# Redesigning a nanobody interface on a MarR family transcriptional regulator, one candidate at a time

The target is a MarR family transcriptional regulator from Methanobrevibacter sp., possibly a single domain of it.

Target sequence: MIDLNSGDERIPFTPVALYIDYISIQYTKYLKDNYPEITPRDFTYLSTIHHNPGLTQRELSEILFVSEANVAQIIKRLEKNELVHRGSDENNKSKKILNVTDKAKLIISSLLKEMYEFDSKFFEDYSDEEAEKFKKMIHAYYDWANLFVNFK

Starting nanobody, the first incumbent: QVQLVESGGGLVQAGGSLRLSCAVSGRGSSRFIIGWFRQAPGKEREFVAGISGSGDSTYVADSAKGRFTISRDNAKNSVYLQMDSLKPEDTALYYCAAGPPLNGNVEIPEYEVFYWGQGTQVTVSS

Modelled complex:
């Protein structure tokens, strides 16, 4: 891969977003290699539905910044693979809502544990205070990054 | 990683008491919700009680409410399940479990458990 950091002196000048983009590329390869029956994009959909049960496909398209046509195509595939279930809203039977299946919940939780352990190995070289500060700063930057897509 | 070791199981007569202990160790272990699950022969494993990392929030399943109390002593790296007024129906293998915080909820779904202990047997004779 191209080395975007040619030594320690460039670290303060490399944008955070560029590091995250590079990390995301490597993470995507990990998902492809270790979960070949589920695309990395499928994990994004499953995680979003899991944390927001009862979403419609339209709401999902709004959250993920993708077309409703693309959402419909992906949801159809996820249903075929028994990862998502579409049901009717109790108060509006024409309204189709989304939930993850038990199969999907197990996959999501397994991945979360794997990533927790991956992070834990990284932090072995750092104090508890340093590790906590790193996590808090990344979370703060996640909140800040909403400015990329929201009106300021 | 987190490690969990249960102790305190045994044979007790109905109406009696037992105190289960879970020794909790590993980096970040004080941040985990700790719960107790149990599995009777031929039955699915079920949640019994849970406690937050700080010990400030607890939950006890309806089948054990009023009889079981969960507590946590982070200075001793231990979680305790005090079981009073035991019934033959409480006979099961009891597991200590650790999972990530759930926005104030301390009832851990089984699929959210990251780490399990080996279990300790509780047998309640009639």
């Amino acid at each position: 891969m191209i080395d975007l950091n040619s030594g320690d002196e460039r670290i303060p000048f490399t944008p955070v977003a560029l590091y995250i983009d590079y990390i995301s590329i490597q993470y995507t390869k990990y998902l492809k290699d270790n979960y070949p029956e589920i695309t990395p994009r499928d994990f994004t959909y499953l995680s979003t539905i899991h944390h927001n049960p009862g979403l419609t496909q339209r709401e999902l398209s709004e959250i993920l910044f993708v077309s409703e046509a693309n959402v419909a195509q992906i949801i159809k595939r996820l249903e075929k693979n028994e990862l998502v279930h579409r049901g009717s809203d109790e108060n509006n039977k024409s309204k189709k809502i989304l939930n993850v299946t038990d199969k999907a919940k197990l996959i999501i939780s397994s991945l979360l544990k794997e990533m927790y352990e991956f992070d834990s190995k990284f932090f072995e070289d750092y104090s508890d205070e340093e590790a906590e500060k790193f996590k808090k700063m990344i979370h703060a930057y996640y909140d800040w990054a909403n400015l990329f897509v929201n009106f300021k | 990683q987190v490690q969990l070791v249960e102790s305190g199981g045994g044979l007790v007569q109905a109406g009696g008491s037992l105190r289960l202990s879970c020794a909790v160790s590993g980096r970040g272990s004080s941040r985990f919700i700790i719960g107790w699950f149990r599995q009777a022969p031929g039955k699915e494993r079920e949640f019994v009680a849970g406690i937050s990392g700080s010990g400030d929030s607890t939950y006890v399943a309806d089948s054990a409410k009023g009889r079981f109390t969960i507590s946590r002593d982070n200075a001793k790296n231990s979680v305790y399940l005090q079981m009073d007024s035991l019934k033959p129906e409480d006979t099961a293998l009891y597991y200590c479990a650790a999972g990530p915080p759930l926005n104030g909820n301390v009832e851990i779904p089984e699929y959210e458990v990251f780490y399990w202990g080996q279990g300790t047997q509780v047998t309640v004779s009639s």

All structures here are computed models, and whether each change helps or hurts binding is likewise a computational prediction that no experiment has confirmed.

## 1. Tyr111 to Gln, with Phe114 to Tyr

Both mutations sit in CDR3, and together they are predicted to impair binding. In the incumbent, Tyr111 rests against the target's Lys105 and Leu106, and its backbone hydrogen-bonds to Ser109. Gln111 keeps the backbone bond and Leu106, gains a hydrogen bond to Asp102, but loses Lys105. Tyr114 keeps all of Phe114's contacts with Leu112, Lys113 and Tyr116. The binder's Glu112 also gains a hydrogen bond to His50. The likeliest cost is the aromatic surface lost at 111. The incumbent stays.

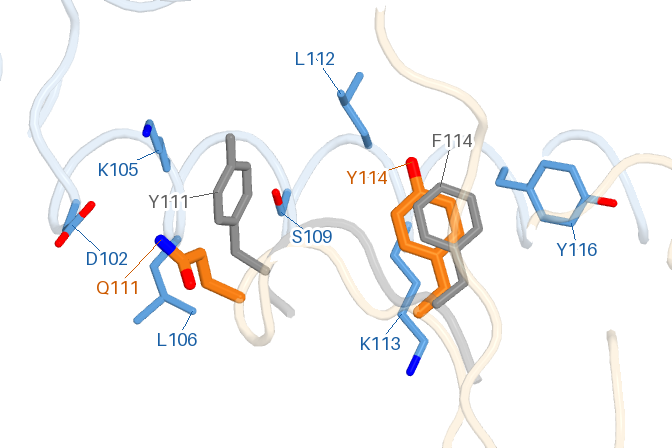
Close-up of Tyr111 to Gln and Phe114 to Tyr, with old side chains gray, new ones orange and target residues, including Lys105, Leu106 and Tyr116, blue. Each close-up shows one of several predicted models, with close polar atoms joined by dashes; the text counts only contacts that most of the models share.

## 2. Tyr111 to Leu, with Tyr115 to Asn

This CDR3 pair is computed to be strongly unfavorable, and the incumbent is kept. Its Tyr111 covers Lys105 and Leu106, while Tyr115 lies against Lys113 and hydrogen-bonds to Glu117. The model finds no reliable placement for the new candidate, so its contacts can't be read. Both mutations remove an aromatic ring, which may be why binding suffers, but the pair can't be separated.

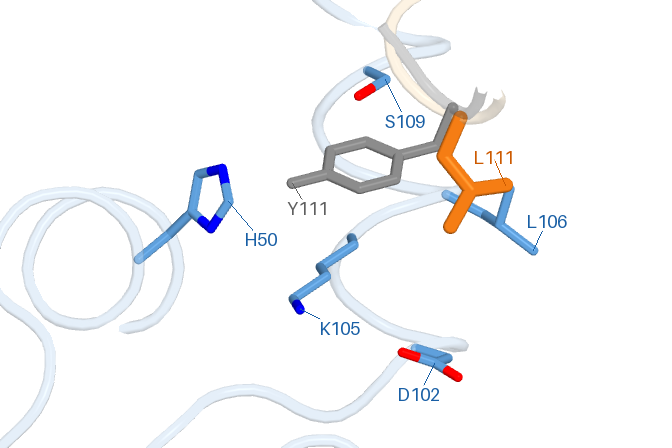
Close-up of Tyr111 to Leu, laid onto the earlier design's pose, with target residues His50, Asp102, Lys105, Leu106 and Ser109.

## 3. Phe32 to Gly, with Tyr111 to Asn

Predicted binding is greatly reduced by this pair, so neither mutation is carried forward. Phe32, in CDR1, sits against the target's Tyr116; Tyr111 plays the CDR3 role already described. Again the candidate has no dependable modelled placement. Glycine has no side chain to cover Tyr116, and asparagine is smaller than tyrosine and not aromatic, so lost contact surface is a reasonable inference.

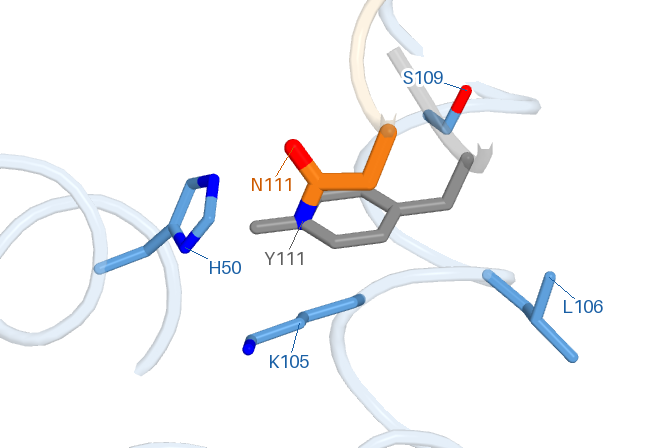
Close-up of Tyr111 to Asn, with target residues His50, Lys105, Leu106 and Ser109.

## 4. Arg27 to Tyr, with Tyr111 to Gln

The candidate is predicted to bind worse than the incumbent, which remains in place. Arg27, in CDR1, forms a salt bridge with the target's Asp128 and a hydrogen bond to the backbone of Tyr126. Tyr27 gives up both, lying instead against Ser120 and Phe123, with a backbone hydrogen bond to Tyr116. Gln111 swaps Lys105 for Asp102 while keeping Leu106 and the backbone bond to Ser109. Losing a positive charge beside Asp128 probably hurts, though Gln111 may share the blame.

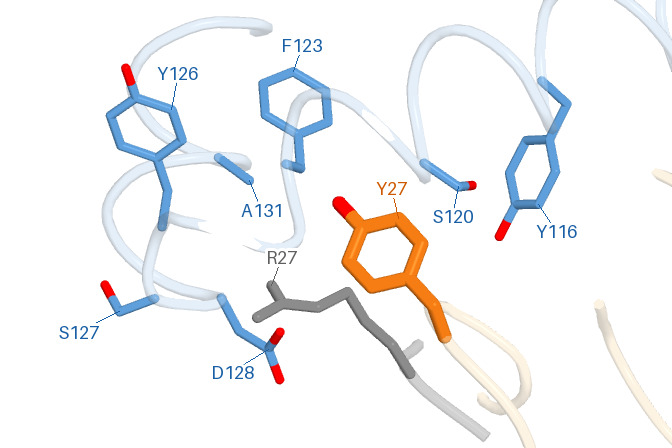
Close-up of Arg27 to Tyr, with target residues including Phe123, Tyr126 and Asp128.

## 5. Arg31 to Tyr, with Glu112 to Tyr

Together, these mutations in CDR1 and CDR3 are predicted to improve binding, and both are carried forward in a new incumbent. Arg31's salt bridge with the target's Glu132 becomes a hydrogen bond from Tyr31. Glu112 has only marginal contact with His50 and Ser109, whereas Tyr112 hydrogen-bonds to His51 and lies against Ser109 and Leu112. Nearby, Asn103 now touches Pro53 and Tyr111 hydrogen-bonds to His50. The larger, aromatic side chain at 112 plausibly contributes, but the gain belongs to the pair.

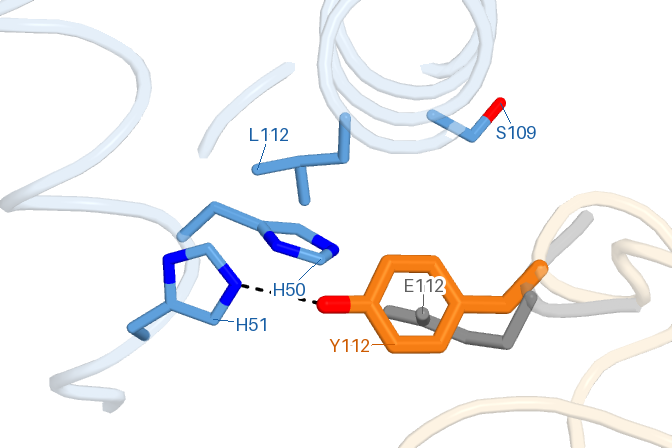
Close-up of Glu112 to Tyr, with target residues His50, His51, Ser109 and Leu112.

## 6. Tyr112 to Trp, with Tyr115 to Lys

Predicted binding falls sharply with this CDR3 pair, and the incumbent holds. It has Tyr112 bonded to His51 and resting on Ser109 and Leu112, with Tyr115 against Lys113 and hydrogen-bonded to Glu117. No trustworthy placement emerges for the candidate. Lys115 would bring a positive charge to a spot beside the target's own Lys113, a possible source of repulsion; the effect of Trp112 can't be isolated.

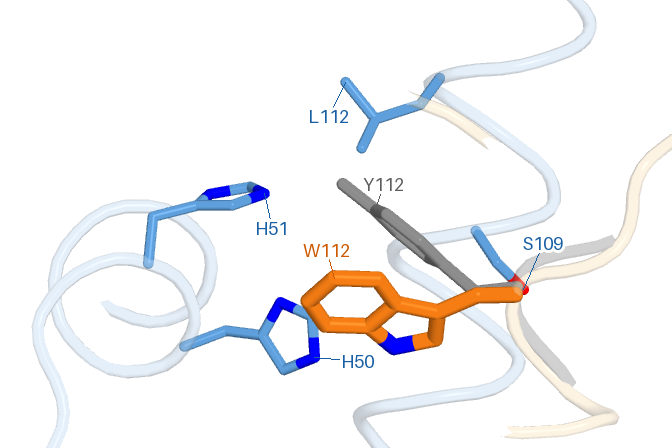
Close-up of Tyr112 to Trp, laid onto the earlier design's pose, with target residues His50, His51, Ser109 and Leu112.

## 7. Leu102 to Phe, with Phe114 to Trp

Here the two CDR3 mutations are computed to be favorable, and both enter the new incumbent. Leu102 touches only His50; Phe102 reaches His50 and His51. Trp114 retains Phe114's contacts with Leu112, Lys113 and Tyr116, plus the backbone hydrogen bond to Lys113, and adds a hydrogen bond to Ser109. Asn103 loses Pro53. The extra aromatic surface and polar contact may outweigh that loss, without showing which mutation matters more.

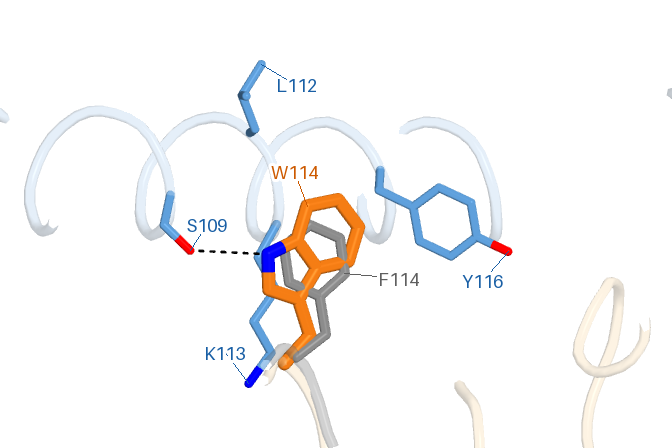
Close-up of Phe114 to Trp, with target residues Ser109, Leu112, Lys113 and Tyr116.

## 8. Ile34 to Met, with Gly104 to Glu

This candidate is predicted to bind far worse, so the incumbent is retained. Neither position, 34 in CDR1 or 104 in CDR3, has steady contact with the target before or after mutation. Elsewhere, Phe102 loses His51 and Tyr111 loses its hydrogen bond to His50. These changes hint at an indirect effect on CDR3, but the contacts don't fully explain so large a drop.

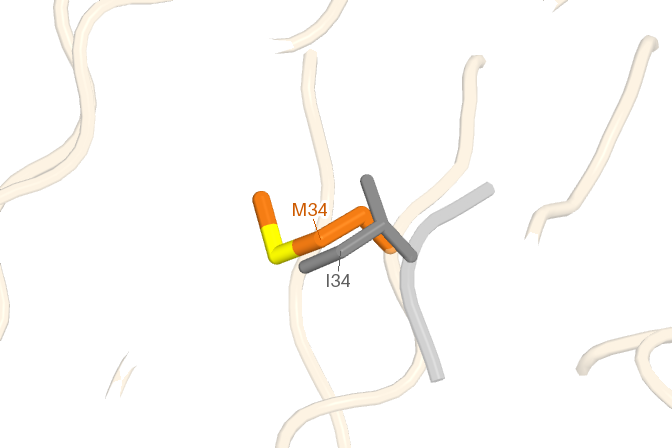
Close-up of Ile34 to Met, with no target residue close enough to be drawn.

## 9. Phe32 to Tyr, with Phe102 to Lys

The pair, one mutation in CDR1 and one in CDR3, is computed to be highly unfavorable; the incumbent stays. Its Phe32 lies against Tyr116 and its Phe102 against His50 and His51. The candidate can't be placed reliably. Lys102 replaces an aromatic ring with a flexible charged chain, which likely suits the two histidines less well. Whether Tyr32 also does harm remains unknown.

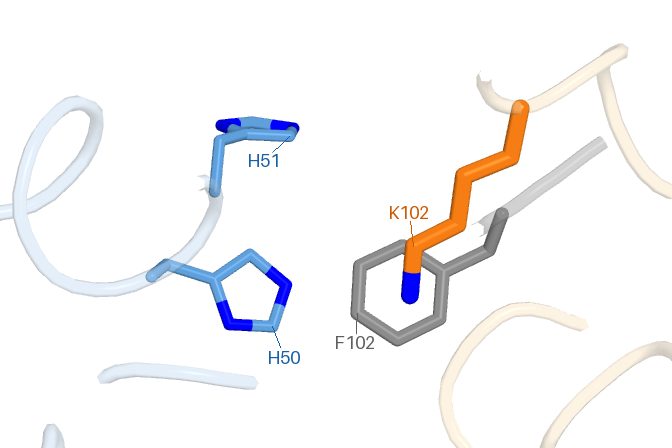
Close-up of Phe102 to Lys, with target residues His50 and His51.

## 10. Tyr31 to Arg, with Asn103 to Gln

Predicted binding is essentially unchanged, and neither mutation is adopted. In CDR1, Arg31 restores the salt bridge with Glu132 in place of Tyr31's hydrogen bond. In CDR3, Asn103 grazes His51, while Gln103 makes similarly slight contact with His50 and Pro53. Tyr111 gains Leu106 but loses its hydrogen bond to His50. Position 31 appears to accept either way of engaging Glu132, unless the two mutations are masking each other.

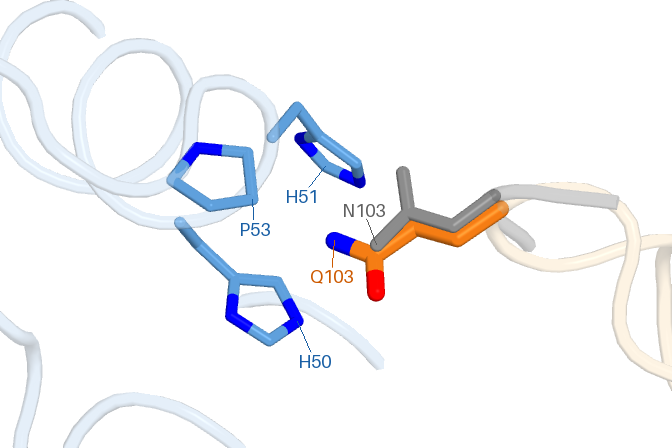
Close-up of Asn103 to Gln, with target residues His50, His51 and Pro53.

## 11. Phe102 to Tyr, with Tyr111 to Pro

These CDR3 mutations are predicted to impair binding, leaving the incumbent unchanged. Tyr102 has no steady contact where Phe102 met His50 and His51. Tyr111 hydrogen-bonds to His50 and lies against His50 and Lys105; Pro111 touches Leu106 instead, though the backbone bond to Ser109 survives. Tyr112 trades Leu112 for Lys105. Proline lacks both the ring and the hydroxyl of tyrosine, a probable part of the loss.

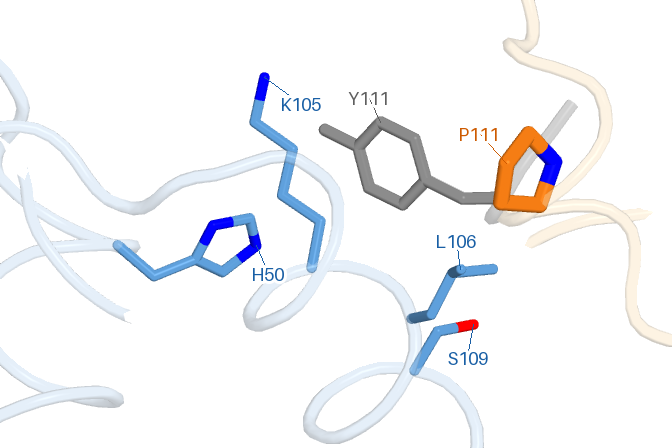
Close-up of Tyr111 to Pro, with target residues His50, Lys105, Leu106 and Ser109.

## 12. Tyr111 to Gln, with Trp114 to Thr

A large loss of binding is predicted for this CDR3 pair, and the incumbent survives. Tyr111 engages His50, Lys105 and Ser109; Trp114 covers Leu112, Lys113 and Tyr116 and hydrogen-bonds to Ser109. With both replaced, the model offers no dependable placement. Threonine is far smaller than tryptophan and has no ring, so it probably leaves much of that surface uncovered, alongside whatever Gln111 costs.

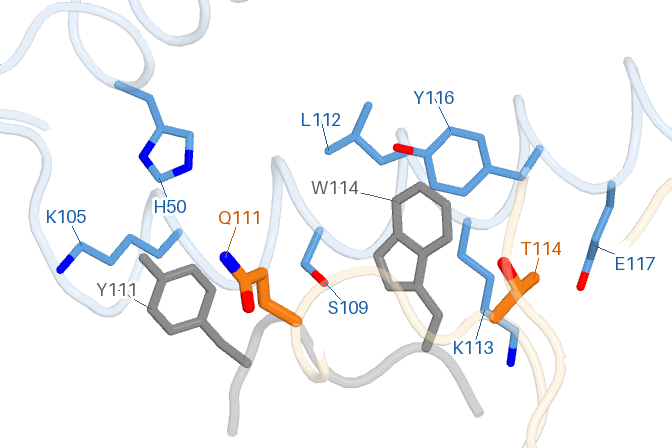
Close-up of Tyr111 to Gln and Trp114 to Thr, with target residues including His50, Lys105, Leu112 and Tyr116.

## 13. Gly99 to Ser, with Asn103 to Ile

The candidate is predicted to bind better, and both CDR3 mutations are carried into a new incumbent. Position 99 has no steady target contact either way. Asn103 only grazes His51, whereas Ile103 settles against His50. Phe102 leaves His50 and His51 for Leu112. Greater nonpolar contact from Ile103 may help, but a contribution from Ser99 can't be excluded.

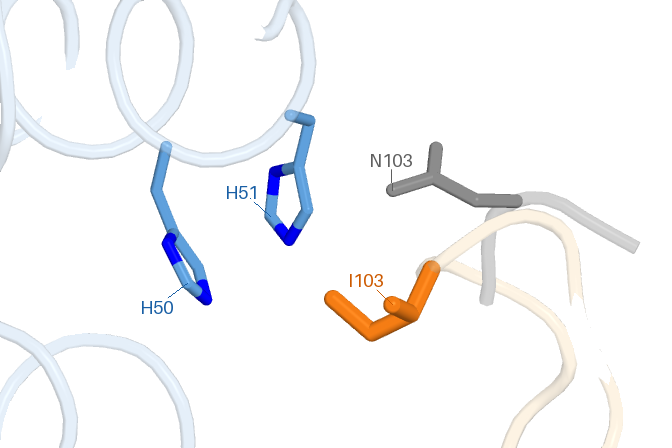
Close-up of Asn103 to Ile, with target residues His50 and His51.

## 14. Tyr111 to Pro, with Tyr115 to Leu

Predicted binding is greatly reduced, so this CDR3 pair is dropped. The whole binder moves on the target. Pro111 keeps only Leu106, losing the backbone bond to Ser109, and Leu115 has no steady contact where Tyr115 met Lys113 and Glu117. Arg27 loses its hydrogen bonds to the backbones of Phe123 and Tyr126, and Tyr112 loses His51. New contacts from Ile103 to Ser109 and Tyr112 to Leu106 don't compensate. Leucine cannot replace tyrosine's polar contact with Glu117, one likely factor.

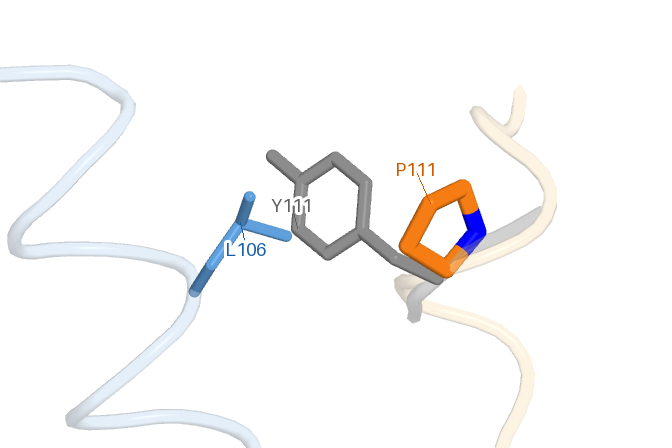
Close-up of Tyr111 to Pro, with the old binder laid onto the new pose and target residue Leu106.

## 15. Tyr31 to Phe, with Tyr111 to Phe

This pair, in CDR1 and CDR3, is computed to be strongly unfavorable, and the incumbent remains. Phe31 loses the hydrogen bond to Glu132. Phe111 loses His50 but lies against Lys105 and Leu106 and keeps the backbone bond to Ser109. Tyr112 switches its hydrogen bond from His51 to His50 and leaves Leu112. Each mutation removes just a hydroxyl, suggesting that these polar contacts matter, though not which matters more.

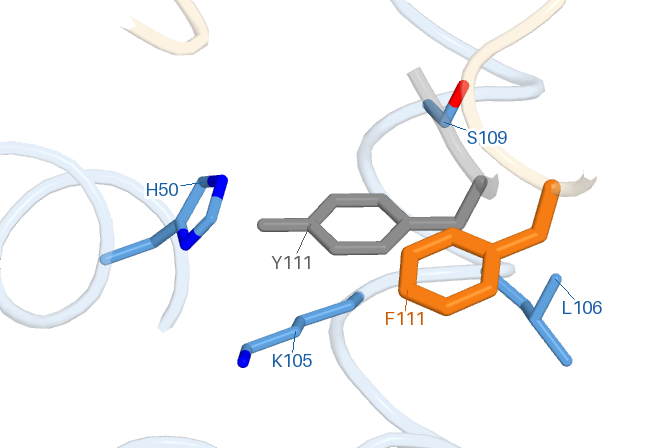
Close-up of Tyr111 to Phe, with target residues His50, Lys105, Leu106 and Ser109.

## 16. Tyr112 to Phe, with Tyr115 to His

Both CDR3 mutations together are predicted to worsen binding, and the incumbent is kept. Phe112 still rests on Ser109 and Leu112 but has no hydrogen bond to His51. His115 only brushes Lys113 and loses Glu117. The shared theme is lost polar contact, a plausible but unseparated cause.

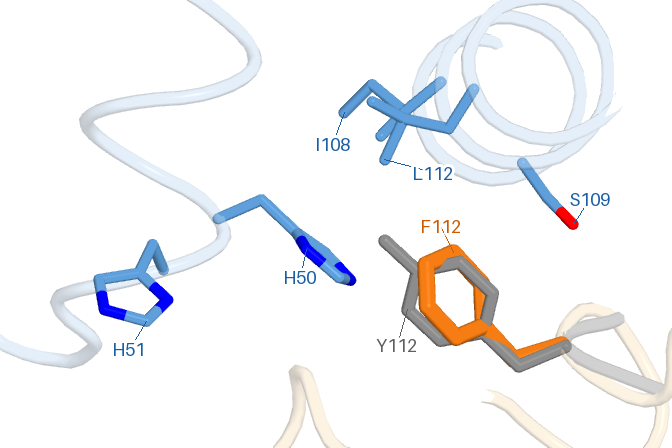
Close-up of Tyr112 to Phe, with target residues including His50, His51, Ser109 and Leu112.

## 17. Phe32 to Asn, with Trp114 to Phe

The candidate is predicted to bind much worse, so neither mutation is accepted. In CDR1, Asn32 loses Tyr116. In CDR3, Phe114 still covers Leu112, Lys113 and Tyr116 but loses the hydrogen bond to Ser109 and the backbone bond to Lys113. The binder's Tyr111 and Val113 gain backbone bonds to Lys113, while Tyr115 loses Lys113 and Glu117. Replacing aromatic Phe32 with a small polar residue probably contributes, alongside the loss of Trp114.

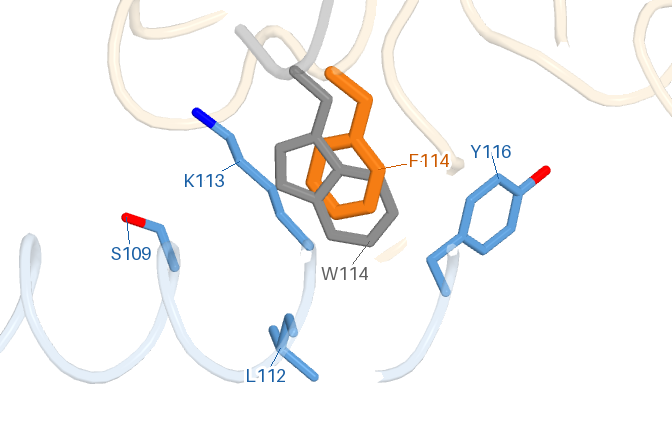
Close-up of Trp114 to Phe, with target residues Ser109, Leu112, Lys113 and Tyr116.

## The best design and what this target wants

The overall best is the incumbent from candidate 13, predicted to bind far better than the starting nanobody. It carries Arg31 to Tyr, Gly99 to Ser, Leu102 to Phe, Asn103 to Ile, Glu112 to Tyr and Phe114 to Trp.

Final sequence: QVQLVESGGGLVQAGGSLRLSCAVSGRGSSYFIIGWFRQAPGKEREFVAGISGSGDSTYVADSAKGRFTISRDNAKNSVYLQMDSLKPEDTALYYCAASPPFIGNVEIPEYYVWYWGQGTQVTVSS

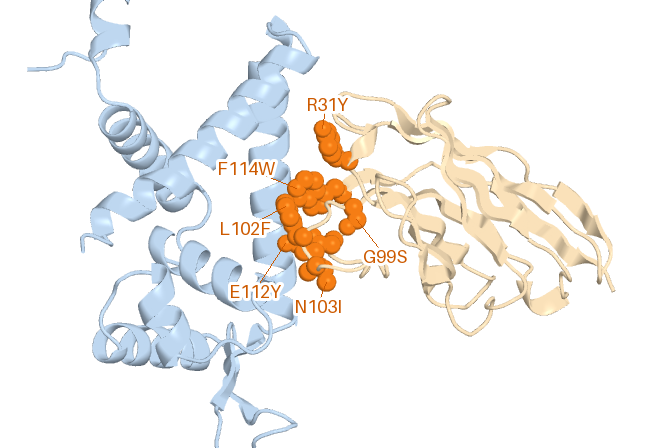
The whole final complex, with the target pale blue, the binder pale orange and the side chains that differ from the start shown as orange spheres.

The predictions favor an aromatic CDR3 surface with polar groups in the right places. Tyr111, Tyr112 and Tyr115 combine a ring with hydrogen bonds to the target's His50, His51 and Glu117; every replacement tried from these tyrosines lowers predicted binding, always alongside another mutation. At 114, a large aromatic is favored, with Trp best in the final setting. Phe suits 102 better than Tyr or Lys, and nonpolar Ile suits 103, with the same caution about pairs.

In CDR1, keep Phe32 against Tyr116 and Arg27 near Asp128. Position 31 should offer Glu132 a polar partner: Tyr and Arg look comparable, while Phe appears risky. Avoid small or nonaromatic side chains at the main aromatic positions, and a positive charge at 115 beside Lys113. Treat Ile34 and Gly104 cautiously too: changing them together is predicted to be costly even though neither steadily touches the target.